# Mutating an antibody Fv against a KTSC domain-containing protein from Terriglobia

Target sequence: MQRLDLHSTSLRTVAYQDQRALLELEFRSGAVYRYFGVPAESYQALLRSESKGGYFNSHIRNRFAYAKIYPAGQTPVRDSNS

Starting Fv, each chain numbered sequentially: VH: QVQLQQSGAELVRPGTSVKISCKASGYTFTSYNMGWVKQRPGHGLEWIGDIAPRAGLANYNEKFKGKATLTADTSSSTAYMQLSSLTSEDSAVYFCATAIGTDSYWGQGTTLTVSS VL: DIQMTQSSSSFSVSLGDRTTITCKASEDLYNNLAWFQQKPGNAPRLLISGASKLQTGVPSRFSGSGSGKDYTLSITSLQTEDVATYYCQQDYLLPFTFGGGTKLEIK

The predicted pose of the binder on its target:
């Protein structure tokens, strides 16, 4: 599954698995959330929207089951400890 | 016409459990997640977690894992929060709330008093 | 967790005055910031979403502004019904968190 960069102030990347209706969003903070049961139409609308953060807030955030999957027991460190 | 009606006030002893209900009307219950908020005097507002009613999948603030259990009954359009192993720290007003579009809708609050 | 700070816990204001309430986040929110009004015995009422979007039925004397980590709720021409506690909330990342609240009182 391929991860796409988003042109958004609050969102960084998206990945979508059509067969599983699984949307995965990476936020600028580095947090990653997985949304379940997201129709392909909603994913495509997110990609086409002028405000991707706005689309997420209005059509995804409070409409689907989700899990925060980042990190598996730890917060990712973006080279801060190197 | 969106309405969230919560169950009545509870007075309970430490070490017991309680289940607070939140009955939704005026919108499609299964299309929106239901959140829960705790309010104690002097401690402000704390987000407990939310539940997606269709899937029955809940997310929790880490502070409330093991304390709160969120469930939903889609046939009655009712969300539930169970609080276990009650202590005086659990005495608070508890709200259910949902966001529909850019609007926010809240239940009237349920006062829980844990008294030894 | 994103910490939300409202530096003033309370202050007194005269009717008709302009007042501002500030809220500071420990991280950038990208305008994912809400303002709530709460009167004793009632549930919180959403006034402002997305940092600046006024909710339906909220008087136009309320406005929200700010970006990044710093946000402000403004009330022009304070009325008696505006006496309440005001909370900011970030809804950017879990767990969602609230400021400690700012209580407005009449002089």
């Amino acid at each position: 599954m391929q991860r796409l960069d988003l042109h958004s102030t609050s969102l960084r990347t998206v990945a979508y698995q059509d067969q599983r209706a699984l949307l995965e969003l990476e936020f600028r903070s580095g947090a990653v959330y997985r949304y379940f049961g997201v129709p392909a139409e909603s994913y495509q609308a997110l990609l086409r929207s002028e405000s991707k953060g706005g689309y997420f807030n209005s059509h995804i955030r409070n409409r689907f089951a989700y899990a925060k999957i980042y990190p598996a027991g730890q917060t990712p460190v973006r080279d801060s400890n190197s | 016409q969106v309405q969230l009606q919560q169950s009545g006030a509870e007075l309970v002893r430490p070490g017991t459990s309680v289940k607070i209900s939140c009955k939704a009307s005026g919108y499609t219950f299964t299309s929106y997640n239901m959140g829960w908020v705790k309010q104690r005097p002097g401690h402000g507002l704390e987000w407990i977690g939310d539940i997606a009613p269709r899937a029955g999948l809940a997310n929790y603030n880490e502070k409330f894992k093991g304390k709160a259990t969120l469930t939903a009954d889609t046939s009655s359009s009712t969300a539930y929060m169970q609080l276990s192993s009650l202590t005086s720290e659990d005495s608070a007003v508890y709200f259910c709330a949902t966001a529909i579009g850019t609007d926010s809708y809240w239940g009237q609050g349920t006062t829980l008093t844990v008294s030894s | 967790d994103i910490q939300m700070t409202q530096s003033s816990s309370s202050f007194s204001v005269s009717l008709g005055d302009r007042t501002t309430i500030t809220c500071k986040a420990s991280e950038d929110l990208y305008n994912n910031l809400a303002w709530f009004q709460q009167k004793p015995g009632n549930a919180p009422r959403l006034l402002i979403s997305g940092a600046s979007k006024l909710q339906t039925g909220v008087p136009s004397r309320f406005s929200g502004s700010g970006s990044g980590k710093d946000y402000t709720l403004s009330i022009t021409s304070l009325q008696t019904e505006d006496v309440a506690t005001y909370y900011c909330q970030q809804d950017y990342l879990l767990p969602f968190t609230f400021g400690g609240g700012t209580k407005l009182e009449i002089k």

All structures, and all judgments of whether binding rose, fell or held, were computed rather than measured.

## Mutant 1: heavy-chain serine 31 to threonine, tyrosine 32 to phenylalanine and threonine 102 to arginine

This mutant was predicted to gain affinity over the starting design. Heavy-chain Ser31 had only grazed the target's Asn62 and Arg63, whereas Thr31 formed a backbone-to-backbone hydrogen bond with target Ala65. Phe32 kept the tyrosine's packing against Arg63 and added Asn62. Arg102 brushed Arg63, where threonine had made no steady contact, while light-chain Leu94 lost its packing against target Tyr66. Closer packing at position 32 may have helped, but no mutation was isolated. All three were carried forward as the reference.

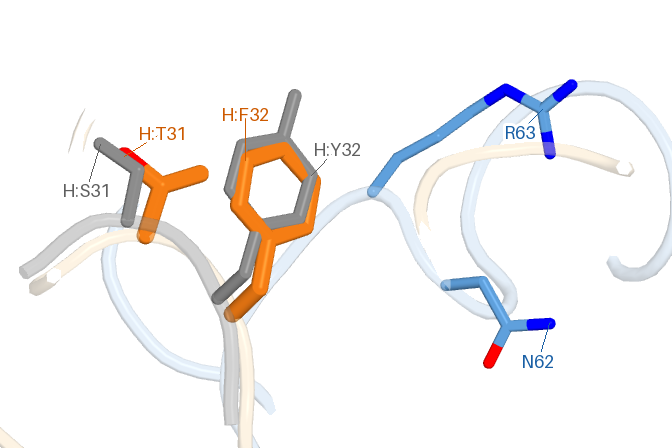
Heavy-chain serine 31 to threonine and tyrosine 32 to phenylalanine near target Asn62 and Arg63, with the old binder laid onto the new pose (old side chains gray, new orange, target blue). Each close-up shows one of several predicted models, with close polar atoms joined by dashes; only those that persist from model to model count as bonds in the text.

## Mutant 2: heavy-chain aspartate 50 to tyrosine and light-chain leucine 93 to phenylalanine

With these mutations, predicted affinity decreased sharply, and no reliable binding pose emerged. Heavy-chain Asp50 had hydrogen-bonded to and packed against target Tyr66, and light-chain Leu93 had rested on target Phe27 and Tyr33. Either larger ring could have crowded its site. Neither was kept.

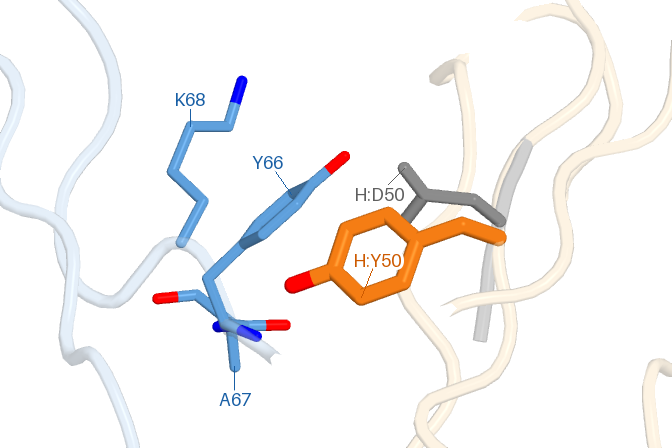
Heavy-chain aspartate 50 to tyrosine, laid onto the reference pose near target Tyr66, Ala67 and Lys68.

## Mutant 3: heavy-chain leucine 57 to isoleucine and light-chain tyrosine 30 to phenylalanine

The model suggested that this pair might well bind more tightly than the reference. Heavy-chain Ile57 packed against target Ala67, as leucine had, and light-chain Phe30 lay against target Thr9 and Ser10, as tyrosine had. The tyrosine hydroxyl appeared dispensable, but the unchanged contacts did not explain the gain. This mutant became the reference.

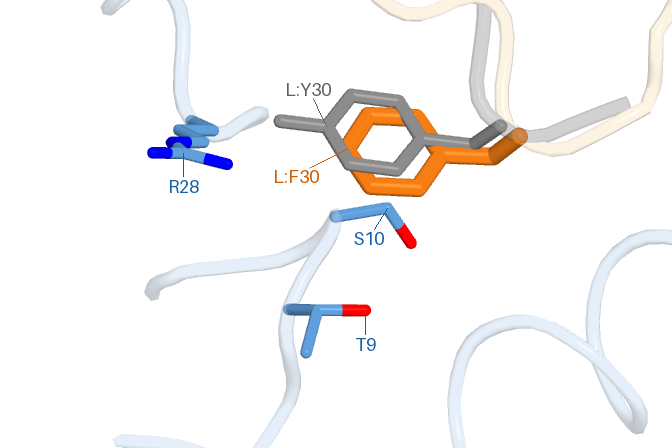
Light-chain tyrosine 30 to phenylalanine beside target Thr9, Ser10 and Arg28.

## Mutant 4: heavy-chain alanine 99 to glutamate, light-chain phenylalanine 30 to tyrosine and asparagine 32 to aspartate

These mutations severely undermined the modelled interaction. Heavy-chain Glu99 hardly reached target Asn62, against which alanine had packed, and heavy-chain Ala55 lost target Phe36. Light-chain Tyr30 still lay on the target's Thr9 and Ser10. Light-chain Asp32 kept the hydrogen bond to target Asn57 and replaced the one to Arg61 with a salt bridge. That pairing may not have repaid the cost of stripping water from the new carboxylates. The reference stood.

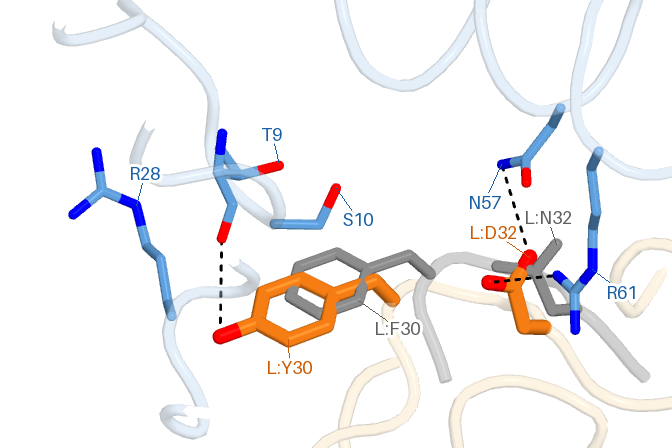
Light-chain phenylalanine 30 to tyrosine and asparagine 32 to aspartate, with target Thr9, Ser10, Arg28, Asn57 and Arg61.

## Mutant 5: heavy-chain alanine 99 to isoleucine and light-chain asparagine 32 to aspartate

The prediction was a large regression from the reference, with no dependable pose. Branched isoleucine may have fitted poorly where heavy-chain Ala99 met target Asn62. Light-chain Asp32 lacked the amide donor of asparagine, which had hydrogen-bonded to target Asn57 and Arg61. Its presence in both this mutant and mutant 4 made it a suspect, though it was never tested alone. The pair was dropped.

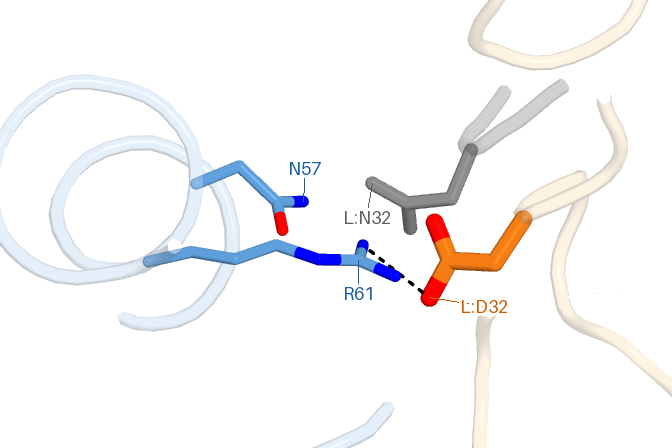
Light-chain asparagine 32 to aspartate with target Asn57 and Arg61.

## Mutant 6: heavy-chain phenylalanine 32 to glutamate

This mutant was expected to lose much of its affinity, and it could not be placed on the target with confidence. Heavy-chain Phe32 had packed against the target's Asn62 and Arg63. Although glutamate might have paired with that arginine, the site seemed to prefer the broad face of a ring, which both tyrosine and phenylalanine supplied. Phe32 stayed.

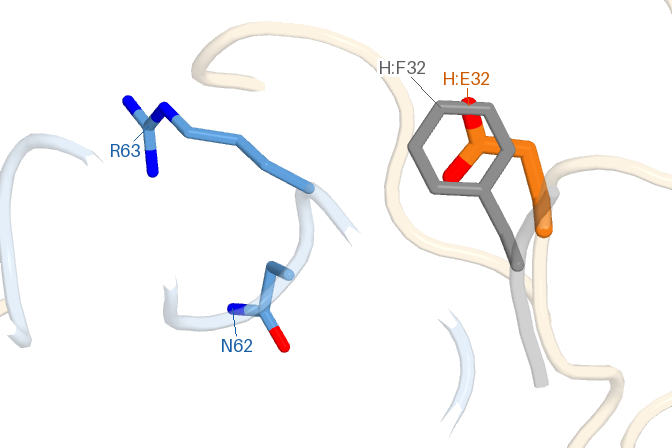
Heavy-chain phenylalanine 32 to glutamate, laid onto the reference pose beside target Asn62 and Arg63.

## Mutant 7: heavy-chain asparagine 33 to glycine and aspartate 50 to proline

After these changes, computed affinity fell steeply and the pose became uncertain. Heavy-chain Asn33 and Asp50 had both packed against target Tyr66 and hydrogen-bonded to it, Asn33 to its backbone. Glycine and proline removed those polar side chains and could also have disturbed the antibody's own backbone. Their effects could not be separated, and neither was retained.

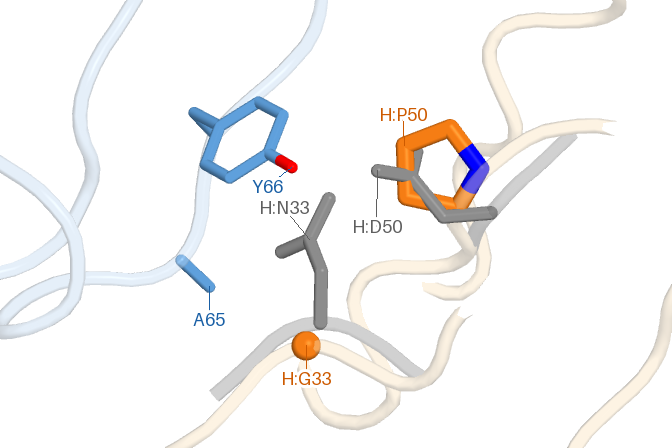
Heavy-chain asparagine 33 to glycine and aspartate 50 to proline, laid onto the reference pose near target Ala65 and Tyr66.

## Mutant 8: light-chain phenylalanine 30 to arginine

On its own, this mutation looked likely to make binding far weaker than in the reference. Light-chain Phe30 had covered target Thr9 and Ser10, but arginine found no stable partner. The pose shifted, heavy-chain Ala99 left target Asn62, and light-chain Asn32 lost its hydrogen bond to target Arg61. A ring on this target loop probably helped hold the Fv in place, so Phe30 remained.

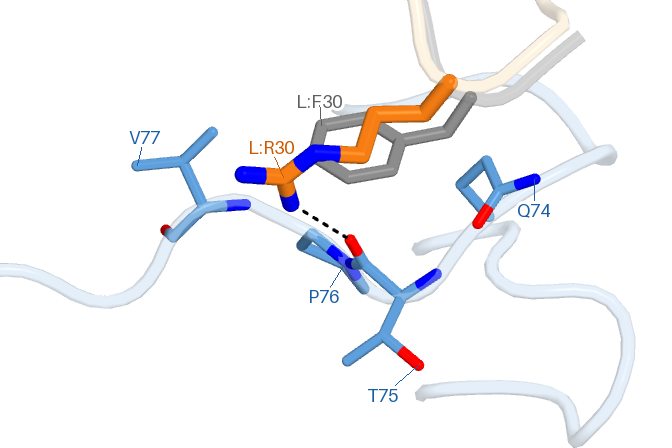
Light-chain phenylalanine 30 to arginine, with the old binder laid onto the new pose and target Gln74, Thr75, Pro76 and Val77 drawn.

## Mutant 9: heavy-chain glycine 101 to threonine

The predicted interaction was weakened by this substitution. Heavy-chain Thr101 preserved glycine's backbone hydrogen bonding with target Asn62 and added packing against Arg63, so the contacts did not account for the loss. Possibly the loop needed a backbone shape that glycine adopts more easily than branched threonine. Gly101 was kept.

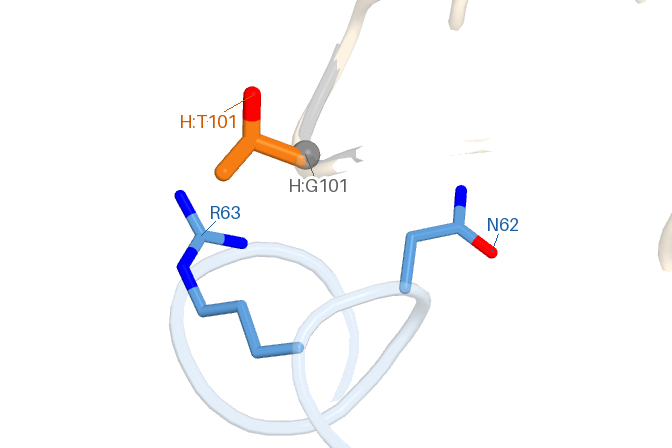
Heavy-chain glycine 101 to threonine beside target Asn62 and Arg63.

## Mutant 10: heavy-chain asparagine 59 to tyrosine and light-chain tyrosine 92 to phenylalanine

In the model, this pair was a major step back from the reference and gave no convincing pose. Heavy-chain Asn59 had packed against target Ala67 and hydrogen-bonded to the backbone of Lys68, while light-chain Tyr92 had lain against target Ser10 and Phe27. Replacing a compact amide with a bulky ring was the more drastic change, but the lost hydroxyl at position 92 could also have mattered. Both were discarded.

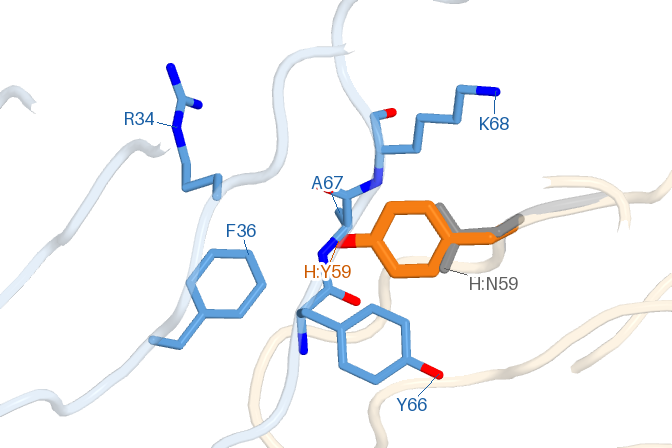
Heavy-chain asparagine 59 to tyrosine, laid onto the reference pose among target Arg34, Phe36, Tyr66, Ala67 and Lys68.

## Mutant 11: light-chain leucine 93 to serine

This mutant was predicted to lose a great deal of affinity. Light-chain Leu93 had packed against target Phe27 and Tyr33, whereas serine only skimmed Tyr33. The pose moved, and neighbouring Tyr92 also lost Phe27. Serine was probably too small and polar for this aromatic patch. With mutant 2, this hinted that a medium-sized aliphatic side chain suited it best. Leu93 stayed.

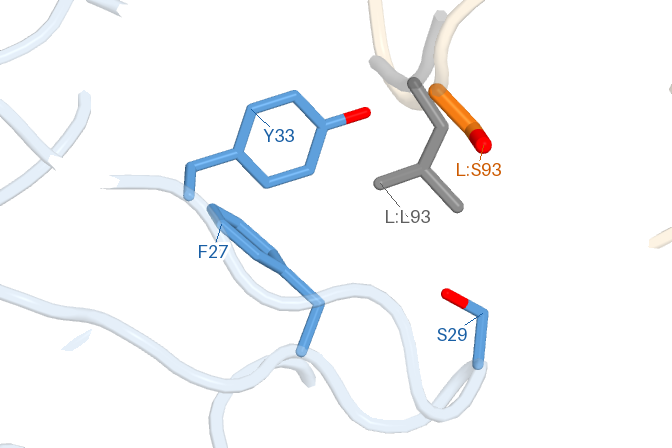
Light-chain leucine 93 to serine near target Phe27, Ser29 and Tyr33.

## Mutant 12: heavy-chain alanine 99 to arginine

With this mutation, predicted affinity increased. Heavy-chain Arg99 packed against target Asn62, as alanine had, and the contact changes lay elsewhere. The backbone of light-chain Tyr92 gained a hydrogen bond to target Arg61, and light-chain Leu94 and Phe96 gained packing against target Tyr66, although heavy-chain Asn59 lost target Ala67. The long, flexible arginine may have settled the Fv into a better fit. Its accommodation also suggested that size alone had not ruled out glutamate or isoleucine here. This mutant became the reference.

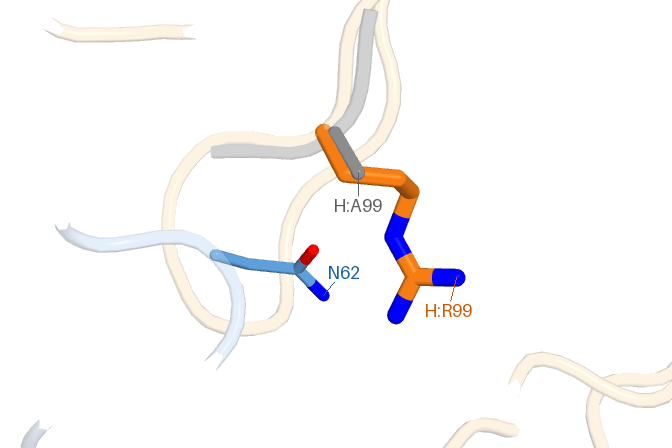
Heavy-chain alanine 99 to arginine beside target Asn62.

## Mutant 13: heavy-chain threonine 31 to serine

By itself, this reversion was expected to bind about as tightly as the reference. Heavy-chain Ser31 kept the backbone-to-backbone hydrogen bond with target Ala65, which evidently did not need threonine's methyl group. The gain in mutant 1 therefore probably owed more to heavy-chain Phe32, Arg102 or both. The reference kept Thr31.

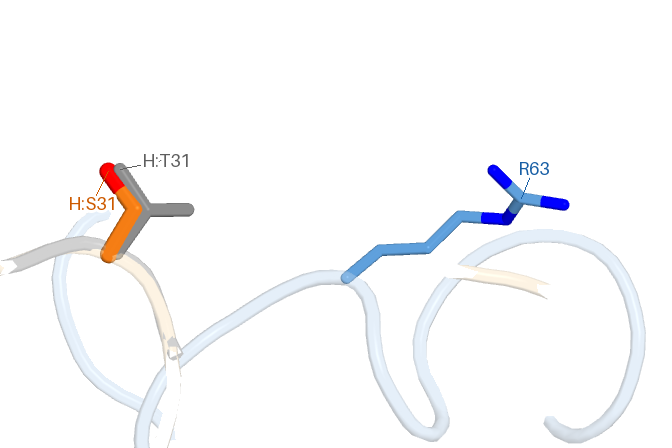
Heavy-chain threonine 31 to serine near target Arg63.

## Mutant 14: heavy-chain isoleucine 57 to leucine

The modelled strength of the interaction was essentially undisturbed. Either isomer at heavy-chain position 57 packed against target Ala67, although with leucine, light-chain Phe96 lost target Tyr66. This pointed to light-chain Phe30 as the likelier source of the gain in mutant 3, though the background had since changed. Ile57 remained.

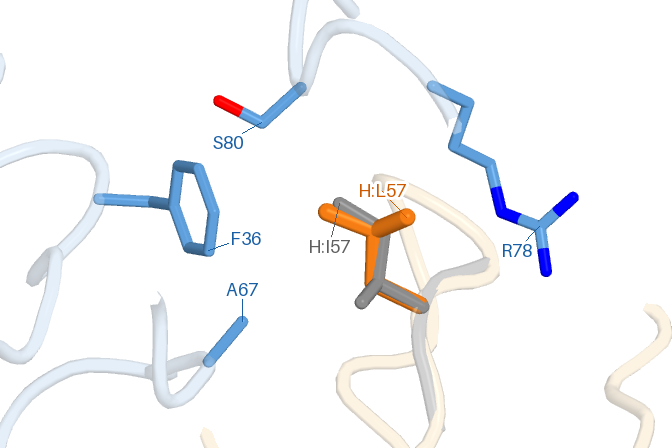
Heavy-chain isoleucine 57 to leucine with target Phe36, Ala67, Arg78 and Ser80.

## Mutant 15: light-chain aspartate 91 to asparagine

The computed result was a steep decline from the reference. Light-chain residue 91 kept its backbone hydrogen bond to target Arg61, but the pose shifted. Heavy-chain Thr31 lost its bond to target Ala65, and heavy-chain Phe32 lost target Asn62. Heavy-chain Asn33 traded its hydrogen bond to target Tyr66 for contacts with Asn62 and Phe64, as in the starting design. The negative charge may have helped orient the Fv near Arg61, although their salt bridge in the starting design was absent from the reference. Asp91 was retained.

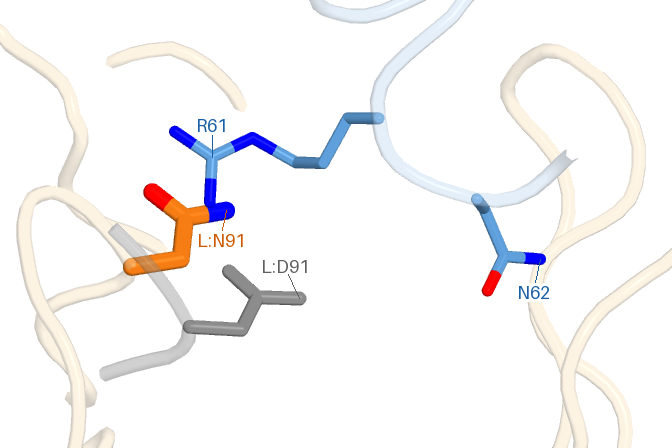
Light-chain aspartate 91 to asparagine near target Arg61 and Asn62.

## Mutant 16: light-chain aspartate 91 to phenylalanine and tyrosine 92 to phenylalanine

This mutant was expected to lose affinity heavily, and no trustworthy pose was found. Light-chain Asp91 and Tyr92 had both hydrogen-bonded to target Arg61 through their backbones, and Tyr92 had packed against target Phe27. As in mutant 15, losing the charge at position 91 may have mattered, here compounded by bulk. Phe92 was never tested alone. Neither mutation was carried forward.

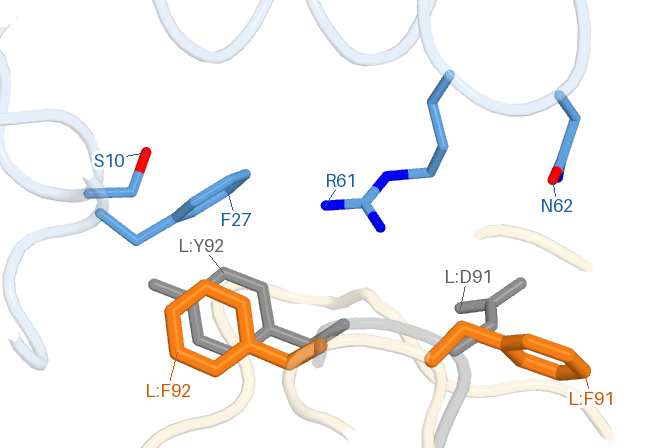
Light-chain aspartate 91 and tyrosine 92, each to phenylalanine, laid onto the reference pose near target Ser10, Phe27, Arg61 and Asn62.

## The final design and the target's preferences

Mutant 12 was the best overall, predicted to bind far better than the starting design and with a confidently modelled interface. It carried heavy-chain Thr31, Phe32, Ile57, Arg99 and Arg102, and light-chain Phe30.

Final sequence: VH: QVQLQQSGAELVRPGTSVKISCKASGYTFTTFNMGWVKQRPGHGLEWIGDIAPRAGIANYNEKFKGKATLTADTSSSTAYMQLSSLTSEDSAVYFCATRIGRDSYWGQGTTLTVSS VL: DIQMTQSSSSFSVSLGDRTTITCKASEDLFNNLAWFQQKPGNAPRLLISGASKLQTGVPSRFSGSGSGKDYTLSITSLQTEDVATYYCQQDYLLPFTFGGGTKLEIK

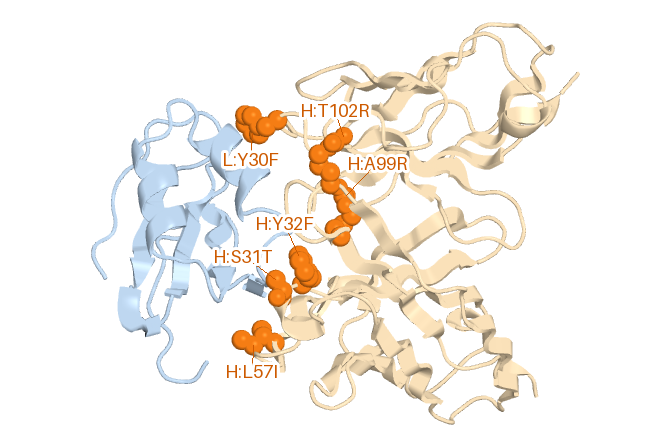
The final complex, with the target pale blue, the binder pale orange and side chains that differ from the start as orange spheres.

Around the target's Arg61 to Arg63 loop, the predictions favored an aromatic ring at heavy-chain 32, arginine at heavy-chain 99, glycine at heavy-chain 101 and aspartate at light-chain 91. They also supported keeping light-chain Asn32 against target Asn57 and Arg61.

Along target Tyr66 to Lys68, they supported the compact polar heavy-chain Asn33, Asp50 and Asn59, though these were changed only in pairs of mutations. Heavy-chain 57 accepted leucine or isoleucine, and heavy-chain 31 serine or threonine. On the light chain, the predictions favored a ring at 30 over target Thr9 and Ser10, and leucine at 93 against target Phe27 and Tyr33, flanked by Tyr92 and Leu94.

They argued against trading these packing side chains for charged or small polar ones, neutralizing light-chain Asp91, or putting bulky rings in place of the compact polar residues. Every mutant that added an acidic residue also fared much worse in the model, despite the target's nearby arginines.